The target is an SRPBCC family protein from Staphylococcus.

Target sequence: MEWEIVNLDIEFKVNASVEKVFEAWTEPKIFKQWLYTSKKTNKIAQNQFEINGEWEIVDEREGKTYKATGTYMDIVKPYKLMYSFKMPQFSDLEYIITIEFIDLENETQVKFN

Starting minibinder sequence: MKVKITIRMRYPKGMSLKQLAEFLMNFFELPVFYFNNVDEIIDEEVEESDGEVRIRRRYKDGDEEVEILRIIRL

A model of the two together, with the target as the first chain:
């Protein structure tokens, strides 16, 4: 008795260029400020930004350590990222996350999935 | 611009989709706070139907539009 595969779709709008948003997701000095953790903590972040490269965020607060880590599986700058994600202190679950950065200036019909 | 995130994962059959969605939202609160300079959720609605969970949020000092989170079983 085991596991199911599920797709989770999240969509939202941001007031920034696609290049800025892609940078915020991939530059450690930026993504450590917001990604997977609270803005109000000091964090260590790194990545080897290449396919098969590892990324990591370590957040320490209230005497506890929170780690998120993964590897890049696909990169199409500045429009797509695909990477694995896990938080080994909580679970052996590994997620595959695909992010698409969509420029809405040339509006098309958009389906929310 | 719009960001679309698709997560493909395995999860335990005993865990409800609502529990999974709530767990994942803690990690995907996401560039709304960062880019739109908002940091407070003032309302949240969670709807669960067969095979789908939707979460809608309203943020202080932002647009009235909300995030929609959908989990669809394969």
């Amino acid at each position: 008795m085991e596991w199911e595969i599920v797709n989770l779709d999240i969509e939202f709008k941001v007031n920034a260029s696609v290049e800025k948003v892609f940078e915020a997701w991939t530059e450690p000095k930026i993504f450590k400020q917001w990604l997977y953790t609270s803005k109000k903590t000091n964090k260590i972040a790194q990545n080897q930004f290449e396919i098969n490269g590892e990324w990591e965020i370590v957040d320490e607060r209230e005497g506890k350590t929170y780690k998120a880590t993964g590897t890049y599986m696909d990169i199409v700058k500045p429009y797509k990222l695909m990477y694995s994600f896990k938080m080994p202190q909580f679970s052996d679950l590994e997620y595959i996350i695909t992010i698409e950065f969509i420029d809405l200036e040339n509006e098309t019909q958009v389906k929310f999935n | 611009m719009k960001v679309k995130i698709t997560i493909r994962m395995r999860y335990p059959k005993g865990m409800s989709l609502k529990q999974l969605a709530e767990f994942l939202m803690n990690f995907f609160e996401l560039p709304v706070f960062y880019f739109n300079n908002v940091d407070e959720i003032i309302d949240e609605e969670v709807e669960e139907s067969d095979g789908e969970v939707r979460i809608r949020r309203r943020y202080k000092d932002g647009d009235e539009e909300v995030e929609i989170l959908r989990i669809i079983r394969l």

All structures and binding changes here are computed predictions, not lab measurements.

## Thr6Ser + Glu29Ala + Val32Leu + Leu69Val

On the binder's first strand, Thr6 hydrogen-bonds to target Asp9 and Thr98. Loop residue Glu29 has no steady contact, nearby Val32 touches target Phe12, and fourth-strand Leu69 meets target Leu8 and Ile10. Is binding diminished in this mutant?

Prediction: No, it is greatly enhanced, and the mutant becomes the parent sequence for what follows.

The binder shifts. Ser6 keeps Asp9 but pairs its backbone with target Glu100, while Val69 pairs with target Glu11. Ala29 grazes target Trp34, and Leu32 loses steady contact. The new strand alignment may explain the gain, but no single mutation can be credited.

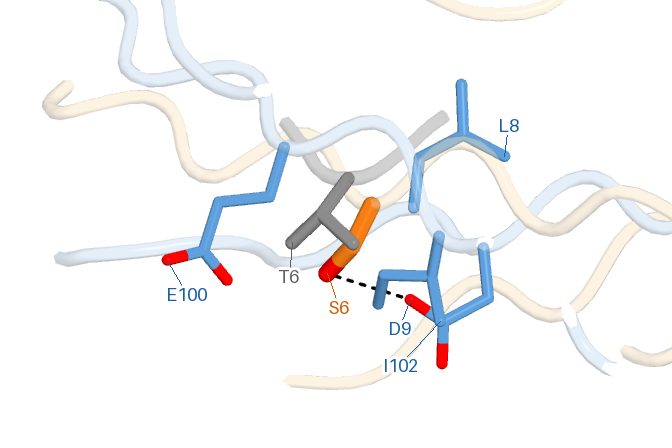
Thr6Ser near target Asp9 and Glu100, with the old binder laid onto the new pose (old side chain gray, new one orange, target blue). Here and below, any dashes link polar atoms that lie close in one sampled model; some don't hold up in repeat predictions, and the text doesn't count them.

## Lys4Thr

First-strand Lys4 forms a salt bridge with target Asp9 and lies against target Glu11, Ile102 and Leu104. Is Lys4Thr likely to hurt the interaction?

Prediction: Yes, badly. Lys4 stays.

Thr4 makes only a backbone hydrogen bond, to target Glu100 instead of Ile102. This acidic patch probably needs lysine's charge and reach.

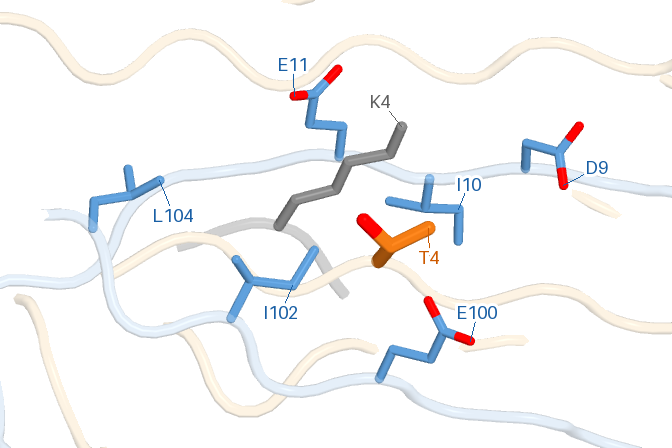
Lys4Thr beside target Asp9, Glu11, Glu100 and Ile102.

## Lys2Ile + Ser6Val + Val69Tyr + Arg73Val

Binder Lys2 touches target Lys13 and Leu104, and Val69 pairs with target Glu11. Ser6 hydrogen-bonds to target Asp9, with which fourth-strand Arg73 forms a salt bridge. Do these mutations help or harm binding?

Prediction: They harm it, so the parent sequence stands.

The binder slides back toward its starting alignment: Ile2 pairs with target Ile102, Val6 with Thr98, and Tyr69 rests on Leu8 and Ile10. Neither new valine can make a polar side-chain bond to Asp9, which may contribute.

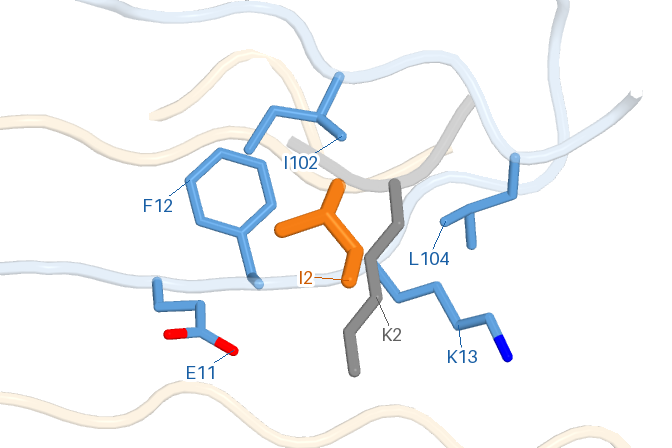
Lys2Ile near target Glu11, Ile102 and Leu104, with the old binder laid onto the new pose.

## Leu20Gln

Leu20, in the binder's helix, rests against target Val6. Does Leu20Gln tighten or loosen the modelled complex?

Prediction: It loosens it sharply and is dropped.

No reliable binding arrangement emerges. A polar amide probably suits this hydrophobic spot poorly, and may also unsettle the binder's own packing.

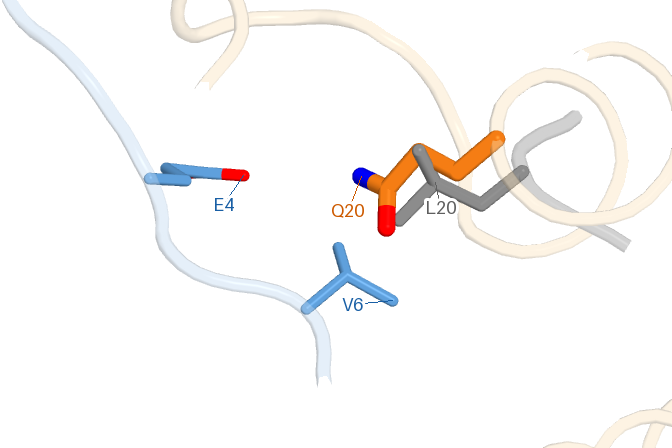
Leu20Gln with target Glu4 and Val6.

## Lys4Ser + Ile7Glu + Phe23Trp + Ile71Val

Binder Lys4 holds target Asp9, and first-strand Ile7 sits against target Leu8 and Ile99. Helix residue Phe23 brushes target Phe85, while fourth-strand Ile71 pairs with Asp9's backbone. Does this mutant bind less well?

Prediction: Yes, far less well, and it is discarded.

The binder cannot be placed with confidence. Losing Lys4 was already costly, and Glu7 brings a charge to a hydrophobic site, though the individual effects cannot be separated.

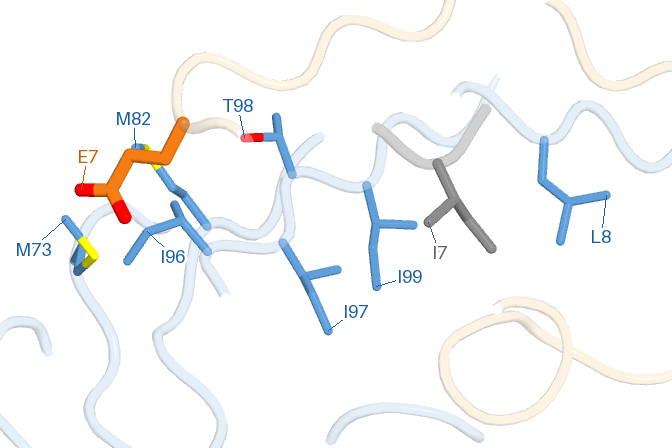
Ile7Glu near target Leu8 and Ile99, with the mutant laid onto the earlier pose.

## Asn36Phe

Binder loop residue Asn36 has no lasting contact with the target. Would Asn36Phe hurt the interaction?

Prediction: No, it should help. This mutant becomes the parent sequence.

Phe36 settles onto target Phe12 and Val14, while neighboring binder Phe35 gives up Phe12 and gains Ala24. The ring probably covers hydrophobic surface that asparagine could not use.

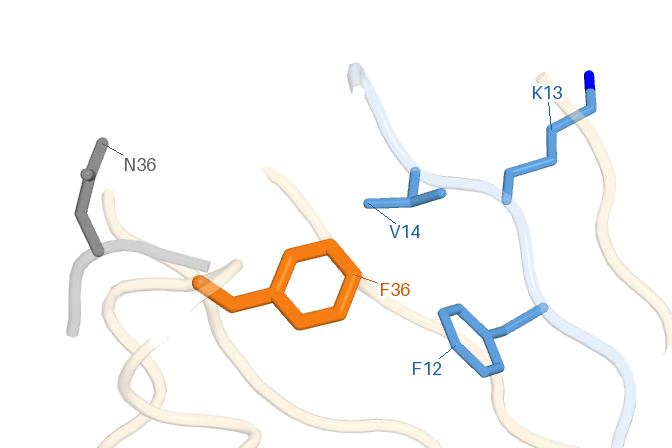
Asn36Phe beside target Phe12 and Val14.

## Lys2Trp + Arg8Asn + Tyr34Lys + Val69Trp

Binder Lys2 now has a salt bridge to target Glu11, whose backbone pairs with Val69. First-strand Arg8 touches target Ile5, and loop residue Tyr34 meets target Lys20 and Ile30. Does this combination help or harm?

Prediction: It harms binding considerably, and is not kept.

Trp2 reaches target Phe12 and Trp69 reaches Leu8 and Ile10, but both bonds to Glu11 go. Asn8 retains only backbone pairing, and Lys34 makes no steady contact. The added aromatic packing apparently cannot offset these losses.

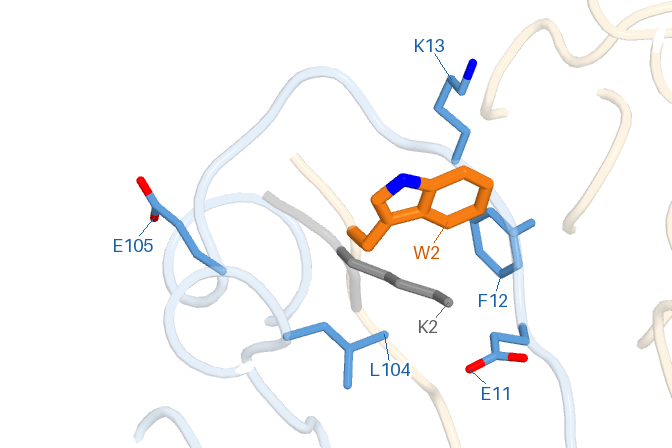
Lys2Trp among target Glu11, Phe12, Lys13 and Leu104.

## Ser6Lys

Binder Ser6 hydrogen-bonds to target Asp9 and pairs with the backbone of target Glu100. In the model, does Ser6Lys tighten or loosen the complex?

Prediction: It loosens it, so Ser6 remains.

Lys6 keeps the backbone pairing and touches target Ile102, but loses Asp9. A short hydroxyl seems better placed for that carboxylate than a long side chain, even a positive one.

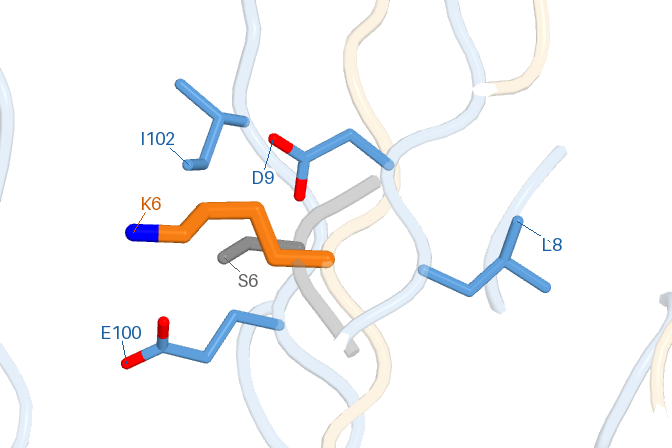
Ser6Lys with target Asp9, Glu100 and Ile102.

## Leu30Val

Binder loop residue Leu30 nestles against target Ile10, Phe12 and Trp25. Is binding diminished with Leu30Val?

Prediction: Yes, it is diminished, and leucine is retained.

Val30 still meets Ile10 and Phe12, but Trp25 passes to binder Pro31. Valine is probably too short to fill this pocket.

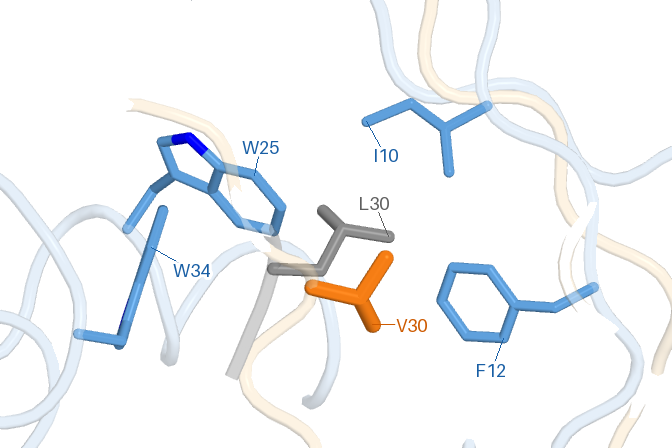
Leu30Val among target Ile10, Phe12 and Trp25.

## Arg8Leu + Met9Val + Ile68Lys + Ile71Tyr

On the binder's first strand, Arg8 touches target Ile5, and Met9 touches Val6 and Ile97. On its fourth, Ile68 meets target Phe12 and Ile71 pairs with Asp9. Are these mutations likely to hurt the interaction?

Prediction: Yes, severely. None is carried forward.

No dependable pose results, so the cause is uncertain. Shortening Met9 and putting a charge beside target Phe12 are both plausible contributors.

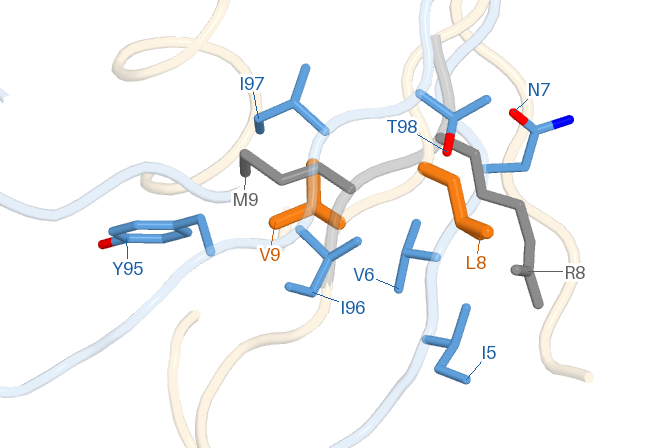
Met9Val and Arg8Leu near target Ile5, Val6 and Ile97.

## Ile7Asn

Binder Ile7 pairs its backbone with target Leu8, and its side chain contacts Leu8 and Ile99. Does Ile7Asn help or harm binding?

Prediction: It does great harm, leaving the parent sequence in place.

This mutation alone leaves the binder without a convincing placement. Together with the Glu7 mutant, it suggests that this site needs a nonpolar side chain.

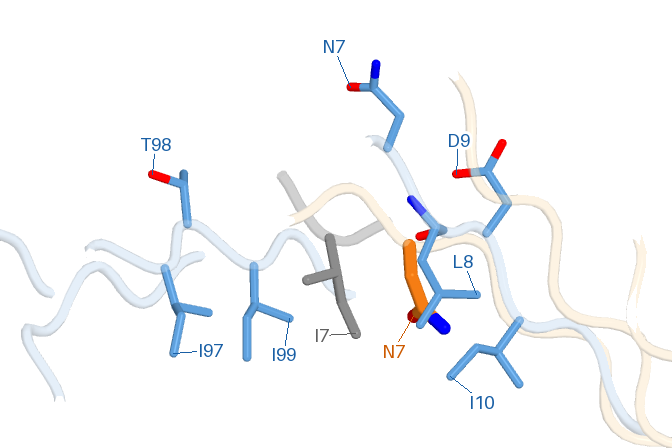
Ile7Asn near target Leu8 and Ile99, with the mutant laid onto the earlier pose.

## Tyr11Val

Late in the binder's first strand, Tyr11 hydrogen-bonds to target Glu4 and lies along Glu4, Ile5 and Val6. Does Tyr11Val tighten or loosen the computed complex?

Prediction: It tightens it, giving a new parent sequence.

Val11 keeps the backbone bond to Glu4, though not the side-chain one, and contacts target Val6 and Tyr95. Binder Lys13 also gains target Trp3. Compact, strand-favoring valine may let this end sit more snugly.

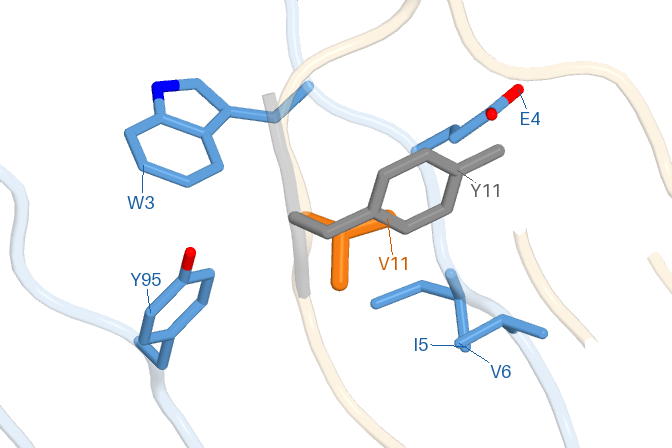
Tyr11Val with target Glu4, Val6 and Tyr95.

## Phe23Arg

Phe23, in the binder's helix, now leans on target Tyr95. Does Phe23Arg weaken binding?

Prediction: Yes, greatly, so Phe23 stays.

Arg23 finds no steady partner, and the pose shifts, with binder Lys2 pairing with target Ile102 instead of Leu104. The aromatic contact may help hold the whole binder in position.

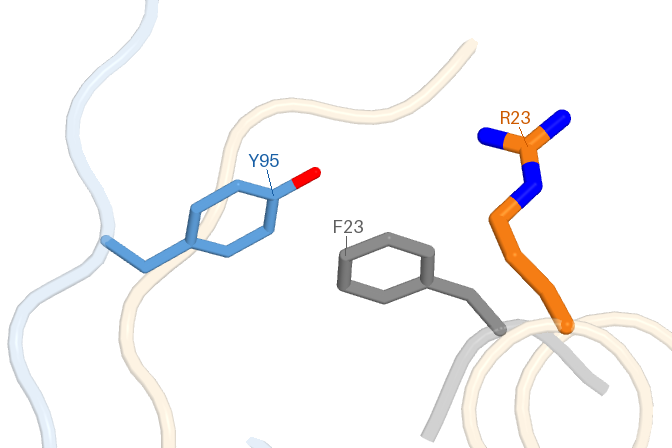
Phe23Arg beside target Tyr95.

## Pro31Gly

Binder loop residue Pro31 sits against target Ala24 and Trp34. Should we expect Pro31Gly to hurt the interaction?

Prediction: Yes, substantially. The mutation is set aside.

Gly31 only skims Trp34, and neighboring binder Leu30 loses target Ile10 and Trp25. Proline likely supplies both a packing surface and the stiffness that positions the loop.

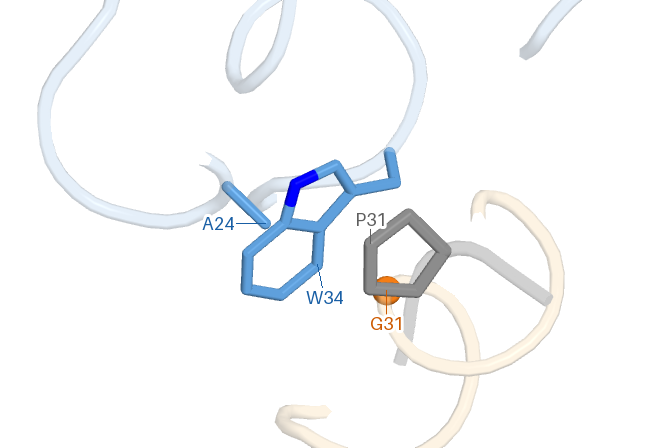
Pro31Gly with target Ala24 and Trp34.

## Met9Tyr

Binder Met9 pairs with target Val6 and tucks against target Tyr95 and Ile97. Is Met9Tyr a help or a harm to binding?

Prediction: A large harm, and Met9 is kept.

Tyr9 holds on to Val6 and Ile97 but loses Tyr95. Binder Phe27 and Phe28 also lose target Phe85 and Ile97, respectively. A rigid ring may disrupt a cluster that flexible methionine fits.

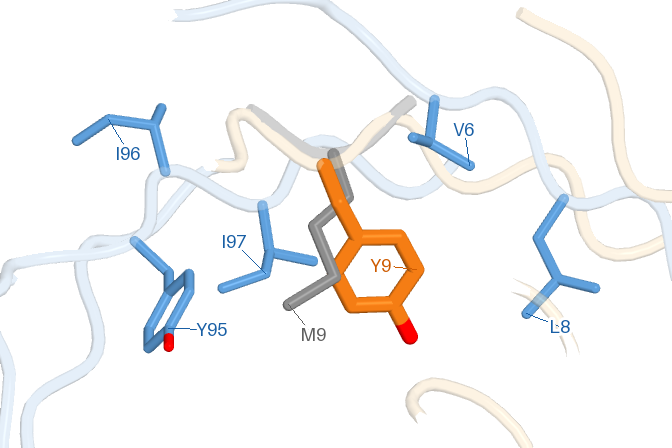
Met9Tyr among target Val6, Tyr95 and Ile97.

## Arg8His + Phe27Ser + Leu30Val + Glu67Lys

Binder Arg8 touches target Ile5 and pairs with Thr98. Helix residue Phe27 contacts target Phe85, Tyr95 and Ile97, while Leu30 meets Ile10, Phe12 and Trp25. Fourth-strand Glu67 grazes target Glu11 through Lys13. Does this mutant tighten or loosen the modelled complex?

Prediction: It loosens it markedly, and is not adopted.

In a shifted pose, His8 pairs with target Ile96 and Lys67 rests on Phe12. Ser27 hardly reaches target Tyr36, and Val30 loses steady contact. Leu30Val was unfavorable alone, and removing Phe27's ring plausibly adds to the cost.

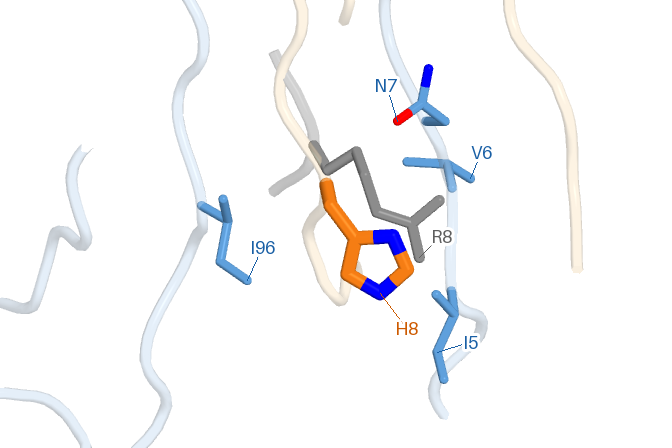
Arg8His near target Ile5 and Ile96, with the old binder laid onto the new pose.

## Phe33Ile

Binder loop residue Phe33 lies against target Gln33. Is binding diminished with Phe33Ile?

Prediction: Yes, heavily, so the parent sequence is unchanged.

Ile33 scarcely touches Gln33, and adjacent binder Tyr34 loses its backbone hydrogen bond to target Lys20. The loop may depend on the ring, though these contacts do not fully explain so large a drop.

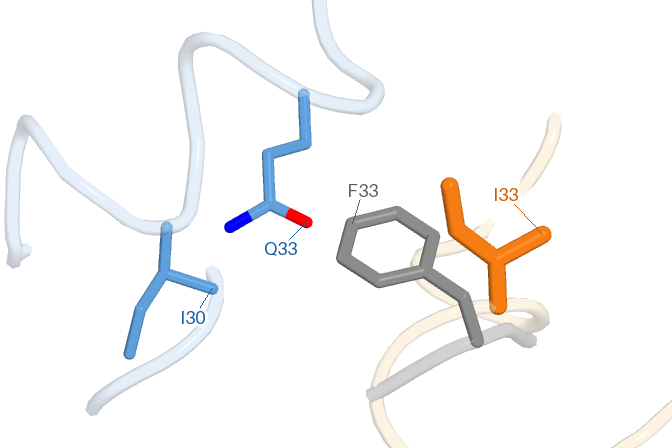
Phe33Ile near target Ile30 and Gln33.

## What this target wants

The best design carries Thr6Ser + Tyr11Val + Glu29Ala + Val32Leu + Asn36Phe + Leu69Val and is predicted to bind far better than the start.

Final sequence: MKVKISIRMRVPKGMSLKQLAEFLMNFFALPLFYFFNVDEIIDEEVEESDGEVRIRRRYKDGDEEVEIVRIIRL

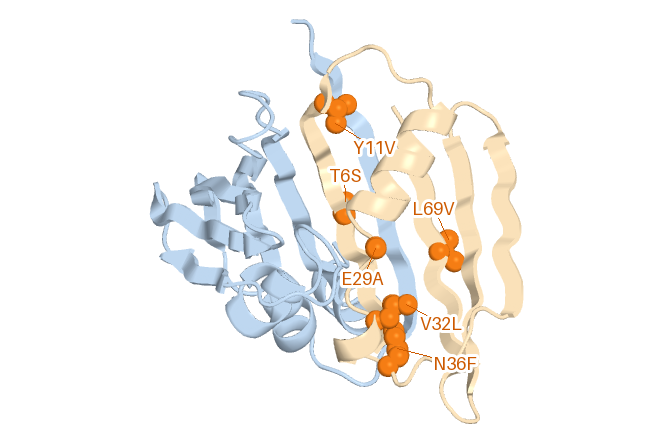
The final complex, with the target pale blue, the binder pale orange and side chains that differ from the start as orange spheres.

The predictions favor a first binder strand paired with target strands on both sides, backed by the fourth strand. Its polar positions suit the target's acids: Lys2 meets Glu11, while Lys4 and the small hydroxyl of Ser6 meet Asp9, as does fourth-strand Arg73. Its nonpolar positions favor Ile7 against target Leu8 and Ile99, flexible Met9 against Tyr95 and Ile97, and compact Val11 against Val6.

The binder's helix and loop supply hydrophobic cover. The predictions favor Leu20 on target Val6, Phe23 and Phe27 by Tyr95, Leu30 reaching Trp25, rigid Pro31 by Trp34, and aromatic rings at 33 and 36, the latter over target Phe12 and Val14.

They disfavor polar side chains at binder positions 7, 20 and 23, shortening Lys4 or Leu30, lysine at 6, tyrosine at 9 and glycine at 31. Large aromatics at 69 also fared poorly, although only in combination with other mutations.